# Reading a binder for a HEPN domain, one replacement at a time

What makes one small protein a better partner than another for a HEPN domain-containing protein from an unclassified Cellulomonas? The binder here is a 92-residue minibinder, and the target sequence may be a single domain of the full protein. All structures and outcomes below come from computation on predicted interfaces; nobody has measured binding.

Target sequence: MTPARRTELSRMVTAGELEQVPVDPVVCRTMVEQARRHGRTAAAGRDLGDQEGAFQLAYDGCRKVALALVLAFGVRPSGDRGHHADTFAAAAAILRNHSTQVGVRQSLDDAADLRFARSGAEYRAEVVSADTVDDALAILDELLAGLEPVMERRLSAT

Starting binder sequence: MLTRAERERLAREYLPQIVSLFAQWLASGRRDGDLMFRLRRRLRQHLLVTAPWPDIEVHNGDDSNFYVRRRGRWVAVLWEEAAEVTIRVYGQ

Predicted starting complex, target first:
């Protein structure tokens, strides 16, 4: 398990996509709690008819729980722009060596794919469907269930 | 943890959705990002219950195909031919 994790995370750091940072367990746990609150608020917003708002909050929740895991491993995406793809890719690399659930890696790939629905709405005035909002909320729940235990085991080992 | 019967039931549930979403996405001129997201997720869901491997990647192909790779090898292909949508899973 070690060579695959070492290869991809190390490659990303060497390529300048990630940078090493000190681990702050309070920040990691706070981001998970923020993601959880975003999920609850997004579900309420969907129920009130704000589907685009619900989608954006659910997506941001997915990003935050993935980032919390990445931060727990002492790295973050480089630069001020905050490359979301690098966050999901780094989280996926971590899970290859620490995965305890079938399908969590696929949930990360689904989260990264949410950008396709975002891009259509931003550039072509396309509407995010109710099914996509429901999927974004489900993906967030899957990531919270799958990534938080890995994060906590990492933080506890330190 | 899913039983074999539960996996088979879910696979039968997901497959018509994949076919329908792919047809709709093709009809949109391959431009609808919402449909593409939903299609790719349903494909992952179907493959997760039919081929429960953790390292499945879904890619858009150059020929408006979708293909699935695992460790650099193709394990499934989704394509349209003669107005029919086909999925083929290799190695199983």
């Amino acid at each position: 398990m070690t060579p695959a994790r070492r290869t991809e995370l190390s490659r990303m750091v060497t390529a300048g996509e990630l940078e090493q940072v000190p681990v702050d367990p309070v920040v990691c746990r706070t981001m998970v709690e923020q993601a959880r609150r975003h999920g609850r608020t997004a579900a309420a917003g969907r129920d009130l008819g704000d589907q685009e708002g619900a989608f954006q909050l659910a997506y941001d929740g997915c990003r935050k729980v993935a980032l919390a895991l990445v931060l727990a491993f002492g790295v973050r995406p480089s630069g001020d722009r905050g490359h979301h793809a690098d966050t999901f890719a780094a989280a996926a690399a971590i899970l290859r060596n620490h995965s305890t659930q079938v399908g969590v890696r696929q949930s990360l790939d689904d989260a990264a794919d949410l950008r396709f629905a975002r891009s259509g709405a931003e550039y072509r005035a396309e509407v995010v469907s109710a099914d996509t909002v429901d999927d974004a909320l489900a993906i967030l729940d899957e990531l919270l269930a799958g990534l938080e235990p890995v994060m906590e085991r990492r933080l506890s080992a330190t | 943890m899913l039983t074999r019967a539960e996996r088979e039931r879910l696979a039968r549930e997901y497959l018509p959705q994949i076919v329908s979403l792919f047809a709709q996405w093709l009809a949109s001129g391959r431009r609808d990002g919402d449909l593409m997201f939903r299609l790719r997720r349903r494909l992952r869901q179907h493959l997760l219950v039919t081929a429960p491997w953790p390292d499945i990647e879904v890619h858009n192909g150059d020929d408006s195909n979708f293909y699935v790779r695992r460790r650099g090898r193709w394990v499934a292909v989704l394509w349209e031919e003669a107005a029919e949508v086909t999925i083929r899973v290799y190695g199983q």

What does the site look like? Much of it is helical and acidic: the target's D109, D110, D113, D131, D135 and E142 spread negative charge across it. Among them lie greasier residues, L114, F116, A117 and I139. The target's V102, G103 and Q106 lie at one edge with the basic R96 and R105, while a loop from E126 to S129 borders another.

And what does the binder bring? Mostly its second helix. There F37 sits among D113, L114, T132, D135 and I139, while R38, R40, R41, R42 and R44 pair with target acids. D34 hydrogen-bonds with S129 and T132, M36 packs against F116, and L48 rests on V102 and G103. A nearby loop adds D55, which forms salt bridges with R96 and R105. This is the first baseline.

## D55E + E57Y

Would D55E + E57Y, two replacements in and beside that loop, tighten or loosen the grip on the target?

Neither, likely: predicted binding is about the same, and the baseline stays. D55 loses its salt bridges with the target's R96 and R105, as E55 merely grazes Q106. E57 had no steady contact, and Y57 only brushes R105. P54's backbone hydrogen bond to Q106 goes too. Keeping the negative charge at 55 doesn't keep the pairing, which suggests that this loop contact contributes little.

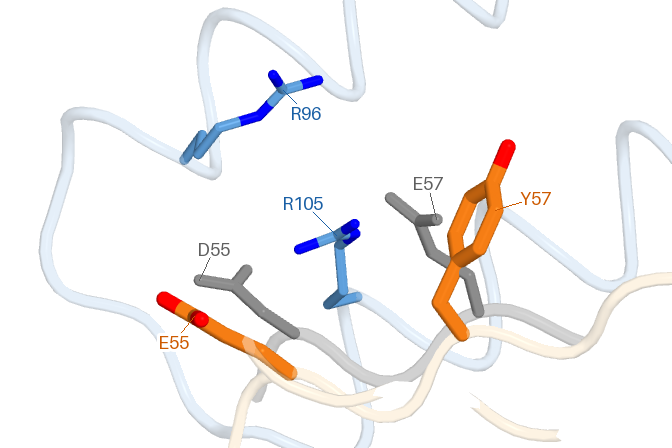
D55E and E57Y near the target's R96 and R105, with the old side chains in gray, the new ones in orange and the target's residues in blue. Each close-up shows one of several predicted models, with close polar atoms joined by dashes; the text goes by what most predictions agree on, which may be fewer bonds.

## L48R + P52Y

Is this binder improved by L48R + P52Y, at the far end of helix 2 and in the loop beyond?

It appears not; the prediction is essentially unchanged, and the baseline stays. L48 packs on the target's V102 and G103, whereas R48 lies against Q106. P52 has only a slight contact with V102, and Y52 has no steady one. Arginine's long chain can still pack at this edge, which may offset the lost leucine contact.

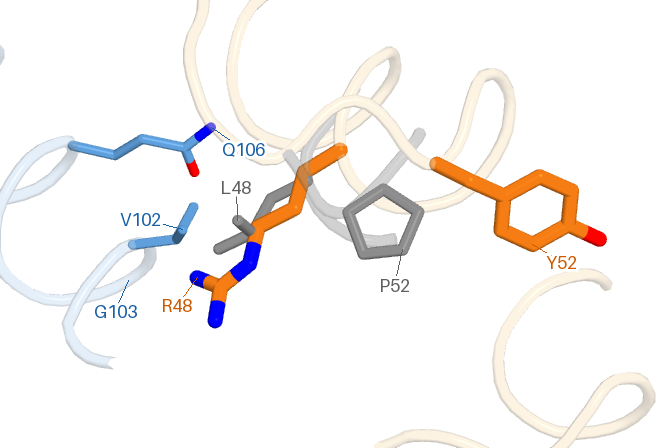
L48R and P52Y, drawn with the target's V102, G103 and Q106.

## I56P + G91Q

Evaluate the effect of I56P + G91Q on the affinity of the binder for the target.

Affinity is predicted to increase, and both replacements enter the baseline. I56, in the loop, makes only light contact with the target's Q106 and D109. With P56, the backbone at that position hydrogen-bonds to Q106, while the similar bond from P54 is lost. G91, in the last helix, has no steady contact before or after becoming Q91. Proline's restricted backbone may suit the loop, but the pair was tried together, so the gain can't be assigned to either.

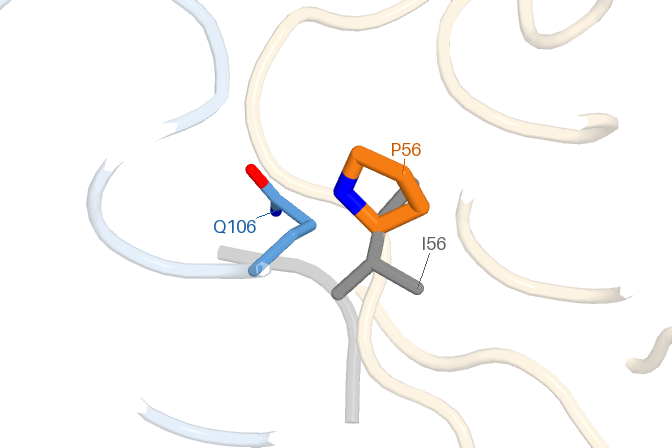
I56P beside the target's Q106.

## F37M + R42L

Does F37M + R42L, both on helix 2, favour binding or disfavour it?

It disfavours it strongly, by prediction, and the baseline stays. F37 packs among the target's D113, L114, T132, D135 and I139, and R42 forms a salt bridge with D135. With M37 and L42, the model no longer places the binder with confidence, so there are no new contacts to trust. Methionine lacks the aromatic ring and leucine lacks the charge; either loss could matter, and this round can't separate them.

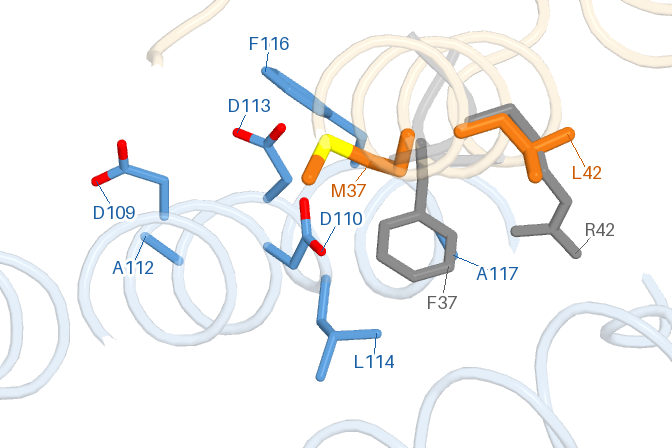
F37M and R42L, with the variant laid onto the earlier design's pose, near the target's D109, D110, A112, D113, L114, F116 and A117.

## D34E + F37L

I'm tempted to drop D34E + F37L from the panel. Would that mean missing a better binder?

No, drop it; binding is predicted to decline sharply, and the baseline stays. D34, near the start of helix 2, hydrogen-bonds with the target's S129 and T132, and F37 fills its place among D113, L114, T132, D135 and I139. The variant again has no reliable pose. E34 keeps the acid, while L37 is greasy but has no ring, so the loss of the ring is the likelier problem, though not an isolated one.

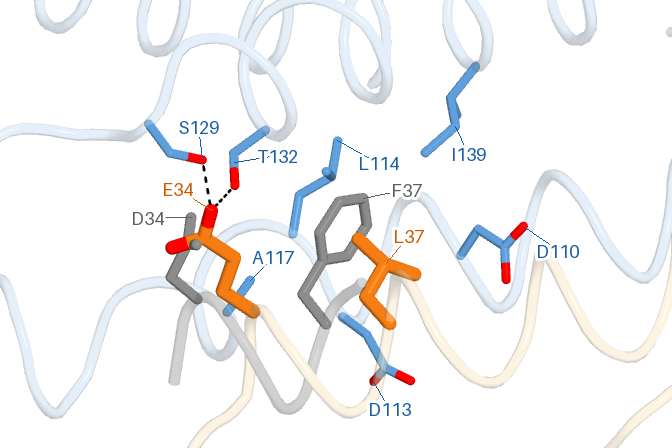
D34E and F37L, drawn with the target's D110, D113, L114, A117, S129, T132 and I139.

## W53F

Is binding to the target enhanced by the W53F variant?

No, it is essentially unaltered in the prediction, and the baseline stays. Neither W53 nor F53, in the loop after helix 2, has a steady contact with the target. Elsewhere, R40 stops packing on F116. Swapping one aromatic residue for another away from the interface would be expected to change little.

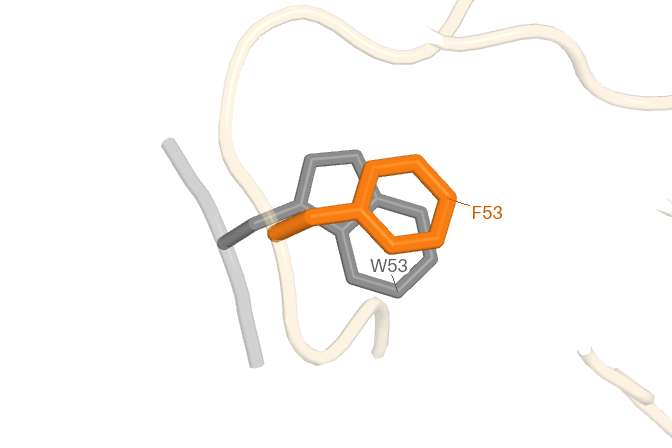
W53F, with no target residue close enough to be drawn.

## L78P

Would L78P, in a loop away from the target, tighten or loosen the grip?

Tighten it, the model predicts, and P78 joins the baseline. Neither L78 nor P78 steadily touches the target; the changes appear elsewhere. H59 now hydrogen-bonds to the target's D109, N60 to the backbone of D109, and D34 packs on S129, while L48 loses its packing on G103. The new hydrogen bonds may explain the gain, but the contacts don't show how residue 78 brings them about.

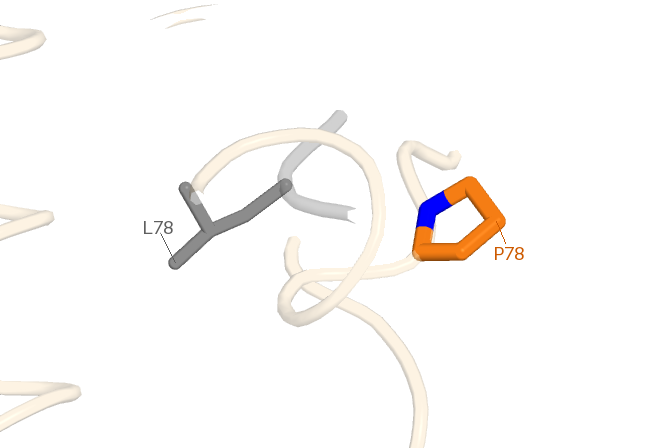
L78P, with the old binder laid onto the new pose and no target residue close enough to be drawn.

## F37K

Is this binder improved by F37K, tried alone?

It appears not; predicted binding worsens greatly, and the baseline stays. F37 packs on the target's D113, L114, T132, D135 and I139, and with K37 the confident pose disappears. Lysine's charge might seem welcome near two aspartates, but it can't replace a greasy ring beside L114 and I139. With no other replacement present, this loss belongs to position 37.

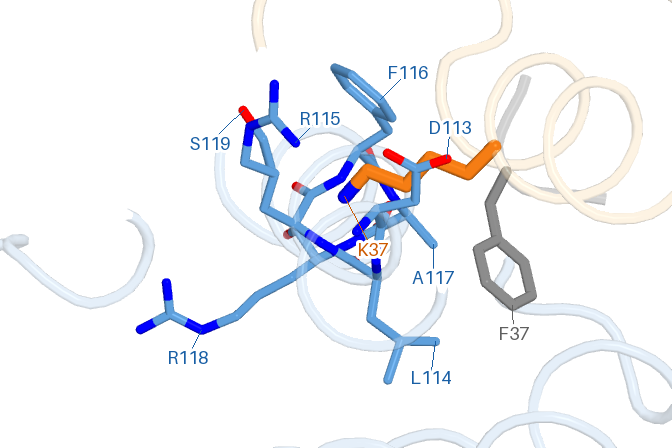
F37K, with the variant laid onto the earlier design's pose, near the target's D113, L114, R115, F116, A117, R118 and S119.

## V58I

Evaluate the effect of V58I, on the binder's first strand, on its affinity for the target.

No discernible effect is predicted, and the baseline stays. The backbone of V58 hydrogen-bonds to the target's Q106; I58 loses that bond and comes only lightly against D109. Both side chains are greasy and similar in shape, and the lost bond seems to be one the interface can spare.

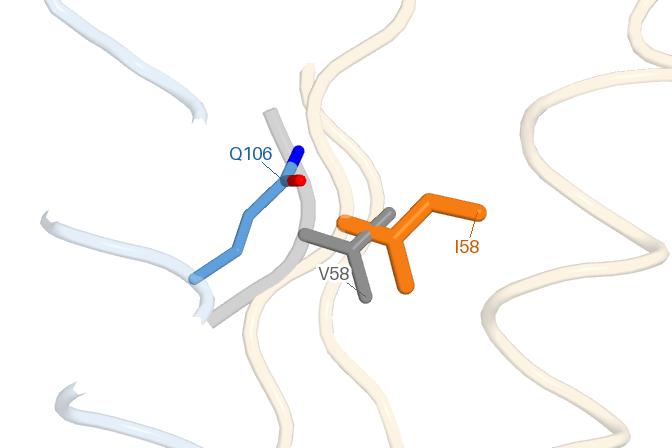
V58I beside the target's Q106.

## R40E

Does R40E, in the middle of helix 2, favour binding or disfavour it?

It is predicted to disfavour it heavily, and the baseline stays. R40 packs on the target's D113 and F116 and forms a salt bridge with D113. E40 puts a negative charge close to that same aspartate. The binder shifts, losing E57's salt bridge with R105 and the hydrogen bonds from H59 and N60 to D109. Repulsion between like charges is the probable cause.

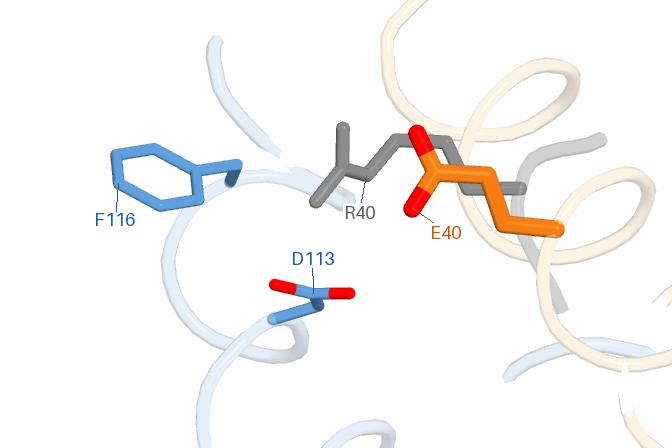
R40E facing the target's D113 and F116.

## L10K + A76P

I'm tempted to drop L10K + A76P, in the first helix and third strand, from the panel. Would that mean missing a better binder?

Yes, keep it; it is predicted to bind better, and both replacements enter the baseline. Neither position has a steady contact with the target, before or after. Elsewhere, L48 packs on V102 and G103 and N60 hydrogen-bonds to Q106, while D34's packing on S129, R40's on F116 and E57's salt bridge with R105 are lost. The contacts offer no clear reason for the gain, nor do they say which replacement matters.

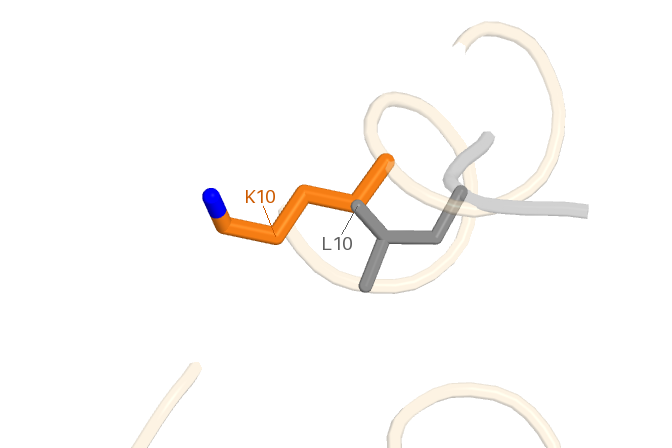
L10K, with no target residue close enough to be drawn.

## M36I + D63M

Is binding to the target enhanced by the M36I + D63M variant?

No, it is predicted to be diminished, and the baseline stays. On helix 2, I36 packs on the target's F116 just as M36 does. In a loop, D63 and M63 both have only a slight contact with R96. Yet the backbone hydrogen bonds from G61 to R105 and from D62 to R96 vanish. Removing an acid near the basic R96 may contribute, though the two replacements aren't separated.

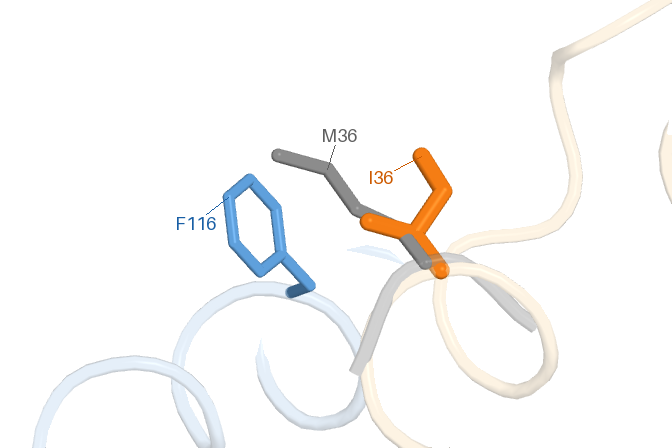
M36I against the target's F116.

## R41K + R44E

Would R41K + R44E, both on helix 2, tighten or loosen the grip on the target?

Loosen it, and by a wide margin, according to the prediction; the baseline stays. R41 forms salt bridges with the target's D110, D135 and E142, but K41 keeps only the one with D110 and no longer packs on I139. R44 pairs with D110 and D113, whereas E44 hydrogen-bonds to Q106 and sits near those two acids with the same charge. L48 also loses V102 and G103. The reversed charge at 44 is a likely cost, but K41's lost contacts may share the blame.

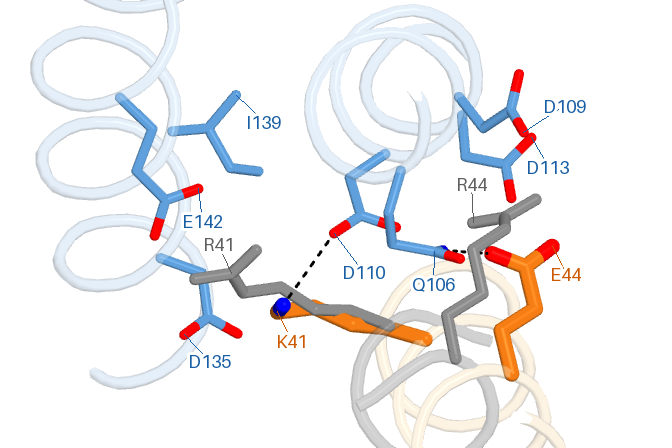
R41K and R44E among the target's Q106, D109, D110, D113, D135, I139 and E142.

## R31H + R41E

Is this binder improved by R31H + R41E?

It appears not; binding is predicted to worsen greatly, and the baseline stays. R41 packs on the target's D110, D135 and I139 and forms salt bridges with D110, D135 and E142. E41 has no steady contact, and the binder adopts a different pose. R31, in the loop before helix 2, only grazes E126, and H31 loses even that. A negative charge at 41 is poorly suited to three acids, which probably outweighs the small change at 31.

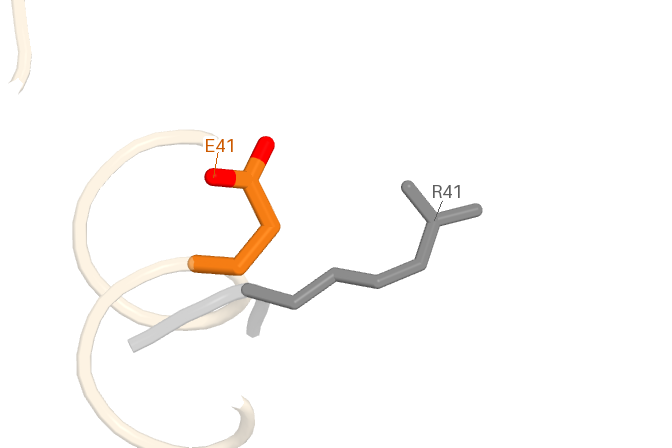
R41E, with the old binder laid onto the new pose and no target residue close enough to be drawn.

## D34E + N60V

Evaluate the effect of D34E + N60V on the affinity of the binder for the target.

No discernible effect is predicted, and the baseline stays. E34 keeps D34's hydrogen bonds with the target's S129 and T132 and also packs on A117, S129 and T132. On the first strand, N60 hydrogen-bonds to R105 and Q106; V60, which has no polar group to offer, barely meets Q106. G61's backbone bond to R105 goes as well. The longer acid's added packing may balance those losses.

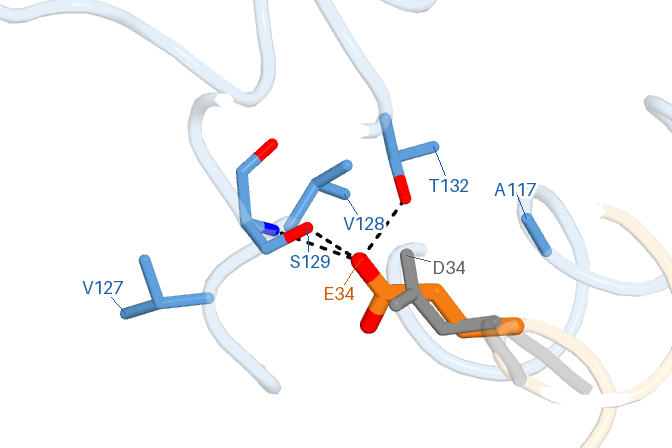
D34E near the target's A117, V127, V128, S129 and T132.

## R40E + S64K

Does R40E favour binding or disfavour it when S64K, on the second strand, comes with it?

The pair is predicted to disfavour it, again by a large margin, and the baseline stays. R40 packs on and forms a salt bridge with the target's D113; E40 has no steady contact. S64 hydrogen-bonds to D109, while K64 packs on D109 and forms its own salt bridge with D113. Still the binder shifts, and M36 loses F116. A positive charge supplied from position 64 evidently doesn't make up for the one removed at 40.

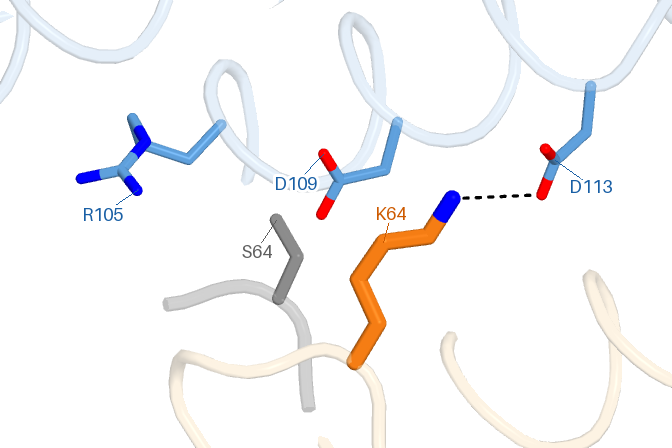
S64K near the target's R105, D109 and D113.

## The design that remains

Which design is the overall best? It is the baseline formed by I56P + G91Q, then L78P, then L10K + A76P, and it is predicted to bind far better than the start.

Final binder sequence: MLTRAERERKAREYLPQIVSLFAQWLASGRRDGDLMFRLRRRLRQHLLVTAPWPDPEVHNGDDSNFYVRRRGRWVPVPWEEAAEVTIRVYQQ

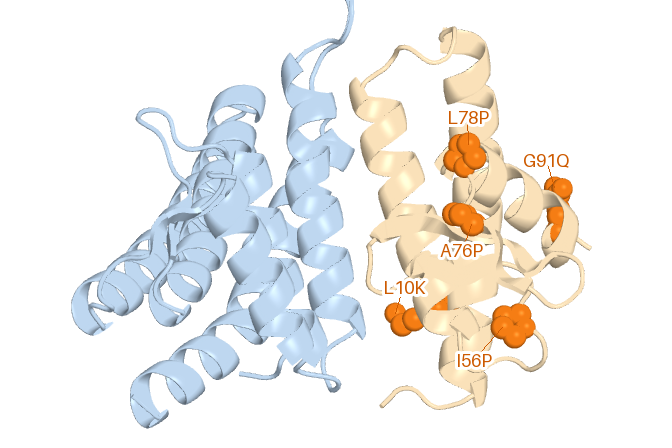
The whole final complex, with the target in pale blue, the binder in pale orange and the side chains that differ from the start as orange spheres.

## What does this target want from a binder?

Above all, the predictions favor an aromatic residue at 37, set among D113, L114, T132, D135 and I139. Methionine, leucine and lysine all cost the confident pose, though only lysine was tried alone.

Around it, they favor positive charge facing the target's acids. Glutamate at 40 fails both alone and alongside S64K. At 41, arginine looks better than lysine or glutamate, and at 44 better than glutamate, but those replacements always had company. R42's pairing with D135 looks useful too, with the same caution.

Where is there room? Position 34 seems to accept either acid, provided it can hydrogen-bond with S129 and T132. Positions 48, 55, 58 and 60 tolerate the replacements tried, even when contacts vanish. M36 and D63 are best left alone until they are tested separately.

What about residues that don't touch the target? They can still matter: L78P helps on its own, and the other two gains also include a proline, though each came with a partner.

And what should be avoided? Negative charge facing D110, D113 and D135, and any trade of the ring at 37 for a flexible chain.